The binder covers a surface built around one helix of the target, together with a neighbouring loop and parts of nearby strands. The target is the C-terminal nickel-binding domain of a bacterial NikR-type protein, and the binder is an antibody Fv. All structures and outcomes here are computed rather than measured, so read every effect on binding as a prediction.

Target sequence: MEERAVGVIAIIIRDRSETANLVNETLAPFADMIIGRMGLPYHERNLNLITLMVDATTDRIGALTGKIGMIEGVTVKSTLAKL

Starting design: VH: EVQLVESGGGLVQPGGSLRLSCAASGFTLSDADMNWVRQAPGKGLEWVGEILPSENTSTTHYAESVKGRFTISRDDSKNSLYLQMNSLKTEDTAVYYCARFVFPVPDSESYHNPKSPWGQGTTVTVSS VL: DIVMTQTPLSLSVTPGQPASISCKSSQSLRLSGQGTNLNWVLQKPGQSPQRLIYEVSNRDSGVPDRFSGSGSGTDFTLKISRVEAEDVGVYYCMQLGLWATFGQGTKLEIK

Backbone model:
Amino acid sequence: MEERAVGVIAIIIRDRSETANLVNETLAPFADMIIGRMGLPYHERNLNLITLMVDATTDRIGALTGKIGMIEGVTVKSTLAKL
Amino acid sequence: EVQLVESGGGLVQPGGSLRLSCAASGFTLSDADMNWVRQAPGKGLEWVGEILPSENTSTTHYAESVKGRFTISRDDSKNSLYLQMNSLKTEDTAVYYCARFVFPVPDSESYHNPKSPWGQGTTVTVSS
Amino acid sequence: DIVMTQTPLSLSVTPGQPASISCKSSQSLRLSGQGTNLNWVLQKPGQSPQRLIYEVSNRDSGVPDRFSGSGSGTDFTLKISRVEAEDVGVYYCMQLGLWATFGQGTKLEIK
Repeated sequence: MEERAVGVIAIIIRDRSETANLVNETLAPFADMIIGRMGLPYHERNLNLITLMVDATTDRIGALTGKIGMIEGVTVKSTLAKL
Repeated sequence: EVQLVESGGGLVQPGGSLRLSCAASGFTLSDADMNWVRQAPGKGLEWVGEILPSENTSTTHYAESVKGRFTISRDDSKNSLYLQMNSLKTEDTAVYYCARFVFPVPDSESYHNPKSPWGQGTTVTVSS
Repeated sequence: DIVMTQTPLSLSVTPGQPASISCKSSQSLRLSGQGTNLNWVLQKPGQSPQRLIYEVSNRDSGVPDRFSGSGSGTDFTLKISRVEAEDVGVYYCMQLGLWATFGQGTKLEIK
């Protein structure tokens, strides 16, 4: 039985052109687990903010956060509820 | 119970093709980050590529040394992973392993770390 | 690409003595809110590789407590407190991020 979680993933991107593109490319394979998304280009602080609402196996959530978190200039935080 | 079994290795001439298979049991491949890793005779482990855990898309990444020549695919109905190798070179001679790699999960104290199996390997020899 | 550098590449140890293997990454492997995905993999003679240590310091099932992993950021260490004959093989560190990369391997032998 695969463990599942529902939660929120916050992504903060330092405003560099190639970084935001790489984040979006890295997110694309995981689109089917994303049940909600909000993005905000916050030019005043030179940041891009992304919030994801997810429902997936913990393996897929770990892969998403682990890959995104290894991108330079990107901070990822999450809050998950057990199912 | 959790098991990976590779097959399809053999002898092939440079420029030839082979297709490797990896049959999985005890877990669902589409939930897992599946990888091919190779080991040339007397050498260390070299990552070849991955297929991401996705039900709707098959996103793959490859080592630069094989990009454009190798293709990873998955057949979810057979719970099987494949490596199509084209334009083979003598440098591709190796034992090829399939393996499940596992990422840490946020709040990991609450979640079990899955097993990370490797298969027994299948030998590919590229020689004229 | 993240380069993983192991030292030493070869290690010959008297049974019962300690062993230590270093692994350095070309960039930090630290993740916020998630464990560092640095693993140690052992390949015993004539066998396929097997995961030994995951997330820097966690022993996989069935791994004796004489094995311990430590480190953070770019510097990681695998220690064996008392080497036994069954510990012979090649030890690899591996990072898993955007893609996976392995160290060169450290061959452990018994003197």

Numbering runs sequentially along each chain, without an antibody numbering scheme. Each round makes one mutation in the reference, the best design so far, which is initially the starting design.

## Round 1: light-chain 34

The mutation is Q to F at light-chain position 34, in CDR-L1. The glutamine hydrogen-bonds to target T65 and the backbone of G62 and G66, all on the central helix. Predicted affinity decreases. Phenylalanine still rests against T65, but its ring cannot make those hydrogen bonds, which probably explains the loss.

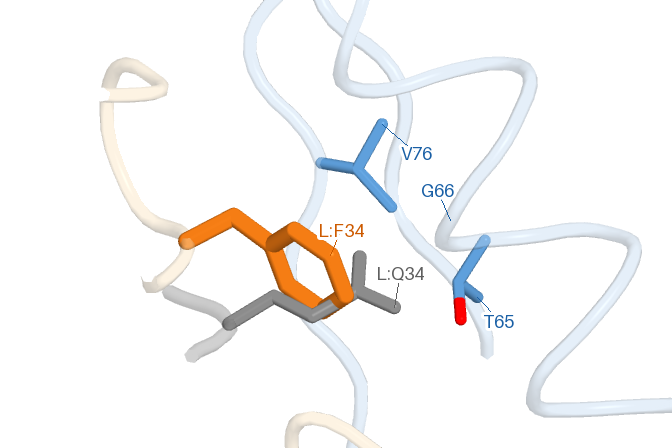
Q to F at light-chain 34 near target T65, G66 and V76, with the old binder overlaid on the new pose (old side chain gray, new orange, target blue). The close-ups each come from a single predicted structure, whose polar contacts are dashed; the text goes by what most predictions agree on, which may be fewer bonds.

## Round 2: heavy-chain 52

In CDR-H2, L to W at heavy-chain position 52 enlarges a residue lying against target P29, F30 and K67. The change is predicted to be harmless, and the reference stays. Tryptophan keeps these contacts and reaches target T26, but light-chain L98 loses target I71, so gains and losses may cancel.

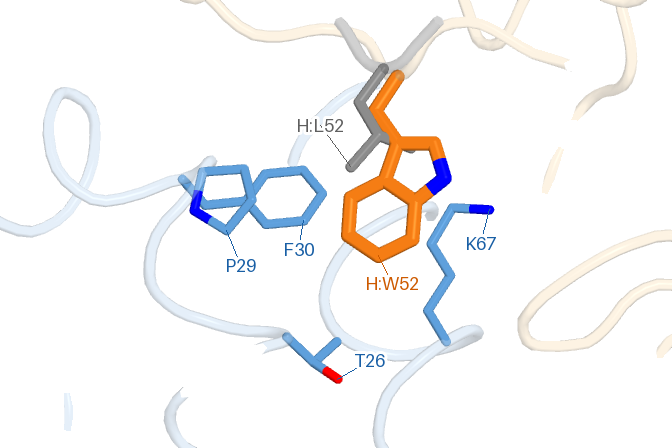
L to W at heavy-chain 52, with target T26, P29, F30 and K67.

## Round 3: heavy-chain 103

F to S at heavy-chain position 103 replaces a CDR-H3 ring that covers target G62, A63, G66 and K67. Predicted affinity decreases sharply, and no reliable binding arrangement emerges. Glycines and alanine leave a flat patch on a helix, which serine is probably too small to cover.

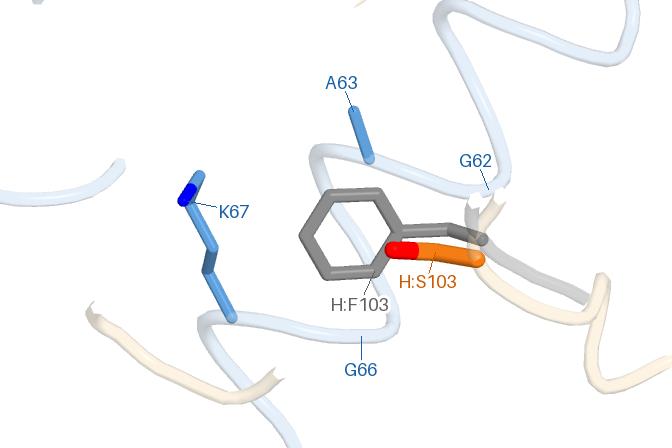
F to S at heavy-chain 103, with target G62, A63, G66 and K67.

## Round 4: light-chain 34

Q to K at light-chain position 34 revisits the glutamine bonded to target G62, T65 and G66. The modelled interface deteriorates. Lysine finds no lasting partner, which suggests that being long and polar is no substitute for the amide's hydrogen-bonding geometry.

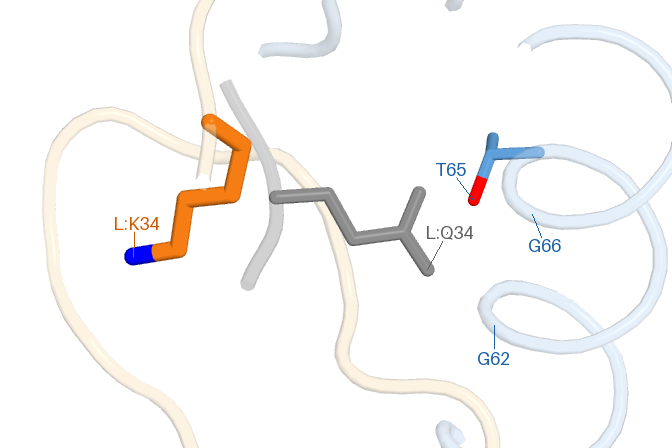
Q to K at light-chain 34, with target G62, T65 and G66.

## Round 5: heavy-chain 50

E to R at heavy-chain position 50 reverses the charge of a CDR-H2 residue that forms a salt bridge with target K67. By the model, this variant is far less likely to bind, and its placement on the target is uncertain. The likely cause is that attraction to the lysine becomes repulsion.

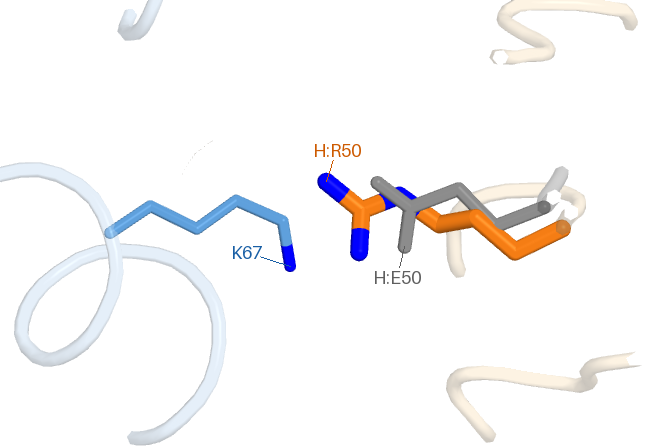
E to R at heavy-chain 50, with target K67.

## Round 6: light-chain 98

In CDR-L3, the mutation is L to Q at light-chain position 98. Leucine nestles against target K67 and I71, and its backbone hydrogen-bonds to K67. The change is predicted to be harmful. Glutamine adds a hydrogen bond to the K67 backbone but gives up the packing, so nonpolar contact seems to matter more here.

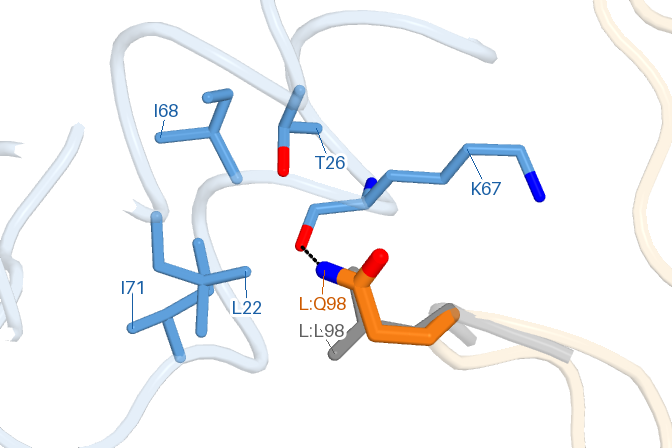
L to Q at light-chain 98, with target L22, T26, K67, I68 and I71.

## Round 7: light-chain 97

G to N at light-chain position 97 adds a side chain where the CDR-L3 backbone hydrogen-bonds to target K67. Predicted affinity decreases greatly. With no dependable pose, contacts cannot explain why, though the loop may need glycine's small size or backbone freedom.

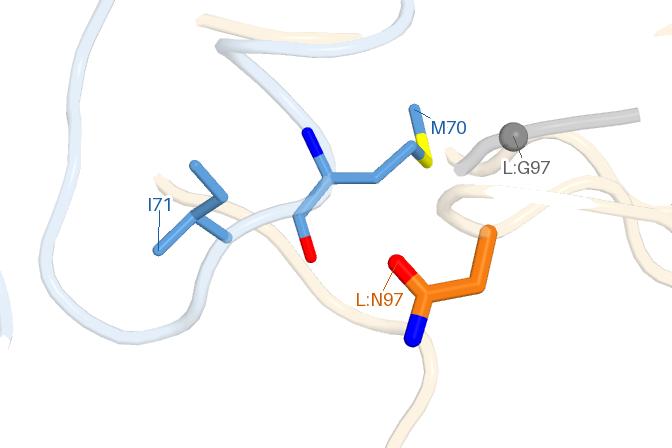
G to N at light-chain 97, with target M70 and I71.

## Round 8: light-chain 97

The same glycine, with its backbone bond to target K67, now undergoes G to P at light-chain position 97. The modelled interface deteriorates. Proline keeps the bond and touches target M70, but light-chain L98 no longer packs against target K67 and I71, and heavy-chain F103 loses target G66. The rigid ring may displace its neighbours.

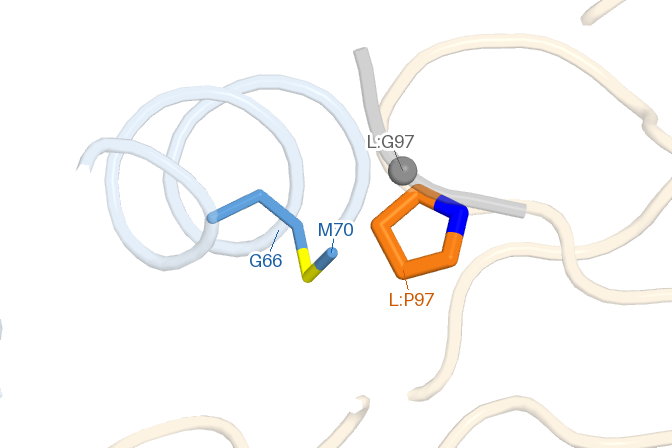
G to P at light-chain 97, with target G66 and M70.

## Round 9: heavy-chain 111

Y to F at heavy-chain position 111 removes the hydroxyl from a CDR-H3 ring touching target E3, T58 and K82. Predicted affinity holds about level, so tyrosine stays. Phenylalanine retains those contacts and adds target A5 and L80, suggesting that the hydroxyl is dispensable.

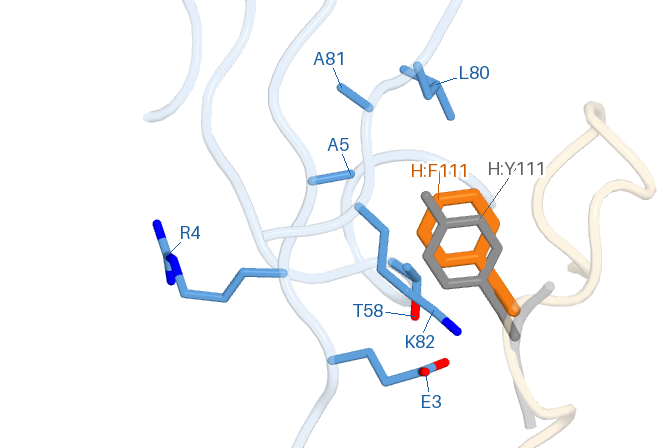
Y to F at heavy-chain 111, with target E3, A5, T58, L80 and K82.

## Round 10: light-chain 31

In CDR-L1, L to Y at light-chain position 31 alters a residue resting on target G69 and M70. The model makes this variant less likely to bind. Tyrosine touches the same residues, so the contacts leave the result unexplained; its bulk may simply fit less well.

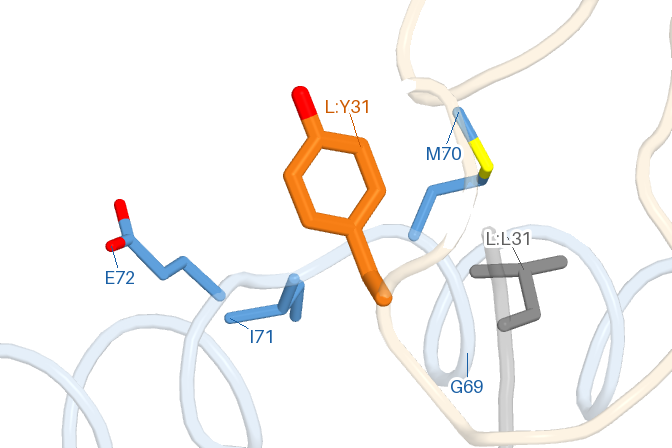
L to Y at light-chain 31 near target G69, M70, I71 and E72, with the old binder overlaid on the new pose.

## Round 11: heavy-chain 104

P to H at heavy-chain position 104 changes a CDR-H3 residue that only grazes target G62. The modelled interface is about as good as before, and proline is retained. Histidine merely brushes target G62 and T65, so neither side chain appears to contribute much.

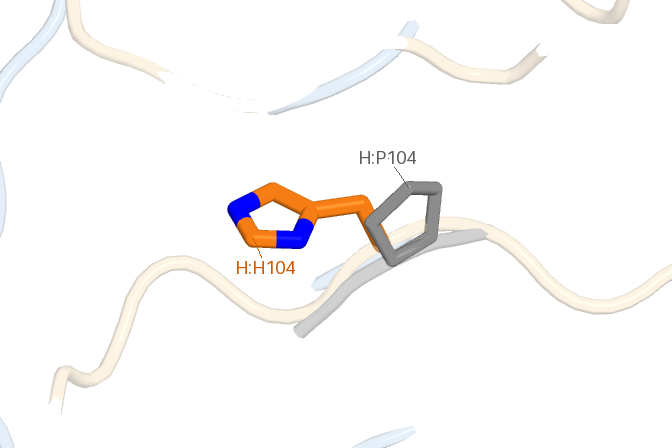
P to H at heavy-chain 104, with no target residue near enough to draw.

## Round 12: light-chain 99

W to E at light-chain position 99 replaces a CDR-L3 tryptophan in marginal contact with target K67. Predicted affinity decreases. Glutamate makes no stable target contact, despite the nearby lysine. Direct contacts explain little here, but the large ring may support the surrounding loops.

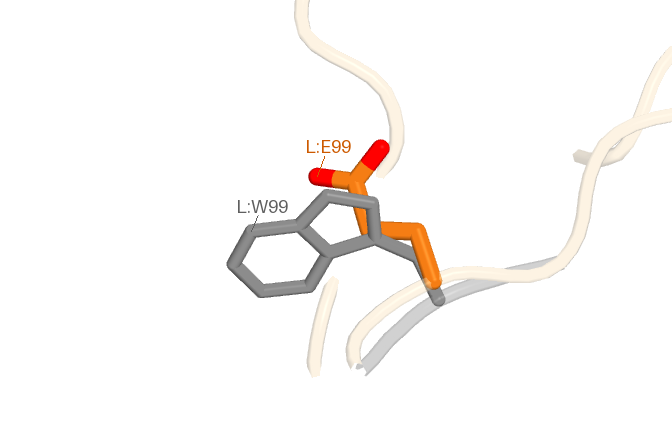
W to E at light-chain 99, with no target residue near enough to draw.

## Round 13: heavy-chain 103

F to Y at heavy-chain position 103 adds a hydroxyl to the ring over target G62, A63, G66 and K67. Predicted affinity increases, and this design becomes the reference. Tyrosine preserves the packing and hydrogen-bonds to K67, which apparently outweighs the loss of the bond between light-chain G97 and that lysine.

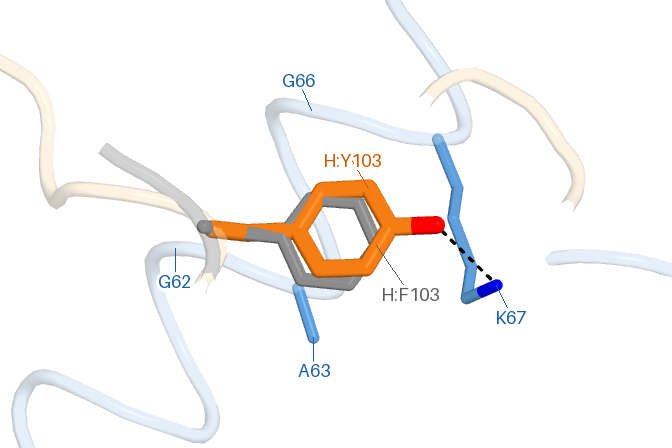
F to Y at heavy-chain 103, with target G62, A63, G66 and K67.

## Round 14: heavy-chain 111

Y to F at heavy-chain position 111 returns in the new reference, where tyrosine still touches target E3, T58 and K82. It is predicted to be harmless, but is not carried forward. Phenylalanine trades E3 for target A5 and L80, and heavy-chain D33 gains a salt bridge to target K67. Either ring seems to serve.

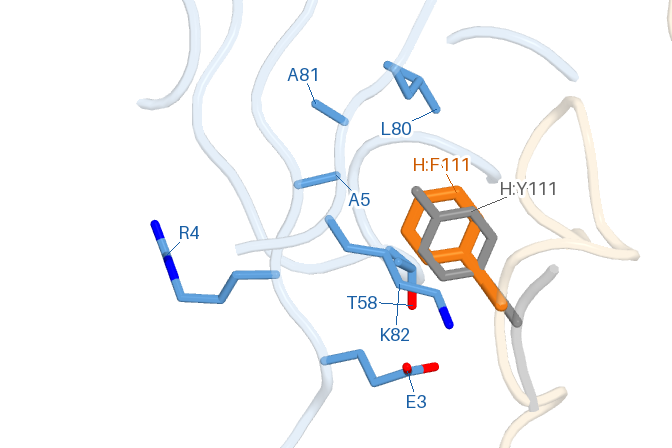
Y to F at heavy-chain 111, with target E3, A5, T58, L80 and K82.

## Round 15: heavy-chain 55

E to P at heavy-chain position 55 replaces a CDR-H2 glutamate that sits near target D32, also negatively charged. The modelled interface improves, and the mutation joins the reference. Proline lies against target R60. Relief of repulsion, new packing and a stiffer loop could each contribute, and this round cannot separate them.

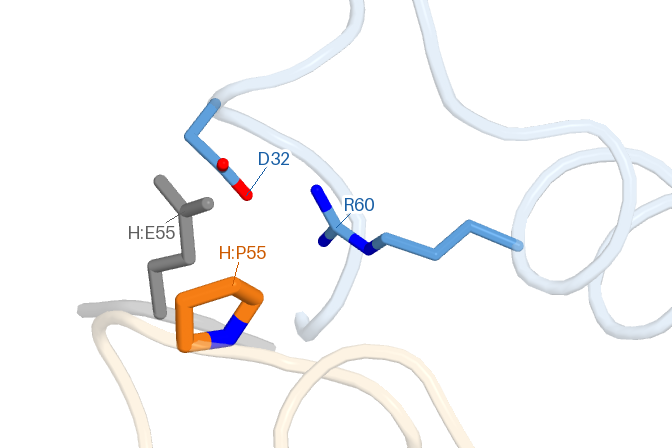
E to P at heavy-chain 55, with target D32 and R60.

## Round 16: light-chain 35

G to P at light-chain position 35 changes a CDR-L1 residue with no persistent target contact. The mutation is predicted to be harmful. Proline makes no such contact either, so the cause is probably indirect, perhaps a restriction on the loop that carries light-chain Q34.

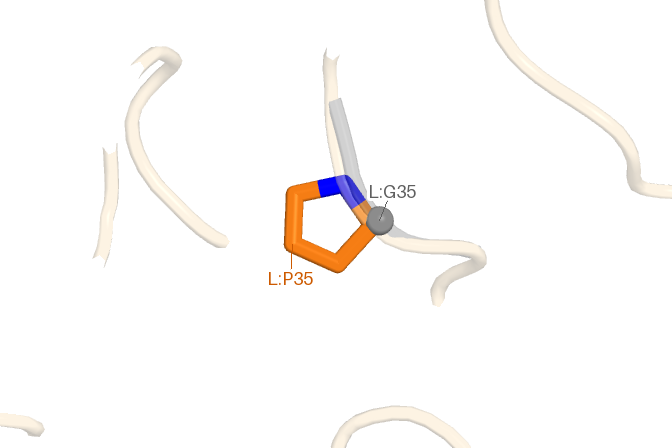
G to P at light-chain 35, with no target residue near enough to draw.

## Round 17: light-chain 31

L to Q at light-chain position 31 puts a polar side chain where leucine meets target G69 and M70. Binding becomes less likely, by the model. Glutamine keeps both contacts and hydrogen-bonds to the target G66 backbone, while light-chain S32 loses target K77. Together with the tyrosine result, this suggests a preference for a compact, nonpolar side chain.

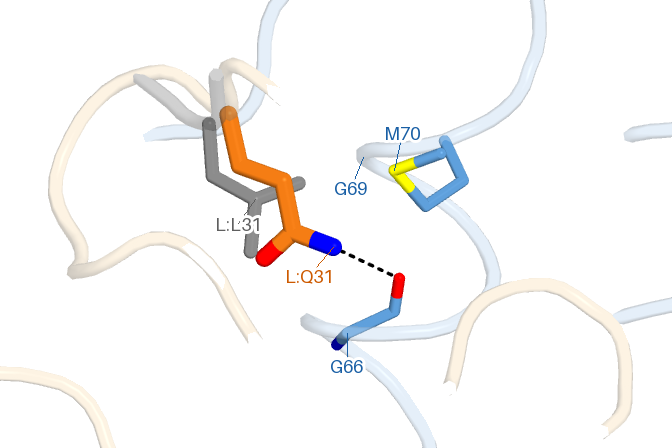
L to Q at light-chain 31, with target G66, G69 and M70.

## The resulting design

The best design is the reference from round 15, carrying F to Y at heavy-chain position 103 and E to P at heavy-chain position 55. Its predicted affinity increases greatly over the start, and its interface is modelled with confidence.

Final design: VH: EVQLVESGGGLVQPGGSLRLSCAASGFTLSDADMNWVRQAPGKGLEWVGEILPSPNTSTTHYAESVKGRFTISRDDSKNSLYLQMNSLKTEDTAVYYCARFVYPVPDSESYHNPKSPWGQGTTVTVSS VL: DIVMTQTPLSLSVTPGQPASISCKSSQSLRLSGQGTNLNWVLQKPGQSPQRLIYEVSNRDSGVPDRFSGSGSGTDFTLKISRVEAEDVGVYYCMQLGLWATFGQGTKLEIK

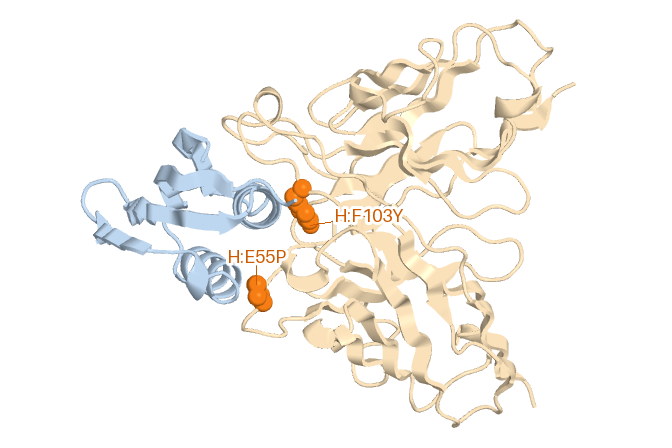
The whole final complex, with the target pale blue, the binder pale orange and the side chains that differ from the start as orange spheres.

## What this target wants

The predictions favor a binder that surrounds target K67 with an acid at heavy-chain 50, a leucine at light-chain 98 and an aromatic ring at heavy-chain 103. Tyrosine does best there, covering the flat helix face while bonding to the lysine. Along the same helix, they favor glutamine at light-chain 34 and leucine at light-chain 31. Near target D32 and R60, proline is preferred to glutamate at heavy-chain 55.

Heavy-chain 52, 104 and 111 tolerate the substitutions tried. The predictions argue against a positive charge facing target K67, a small residue at heavy-chain 103, or trading the light-chain leucines for extra hydrogen bonds. They also favor keeping light-chain G35, G97 and W99, which touch the target little but may shape the loops that do.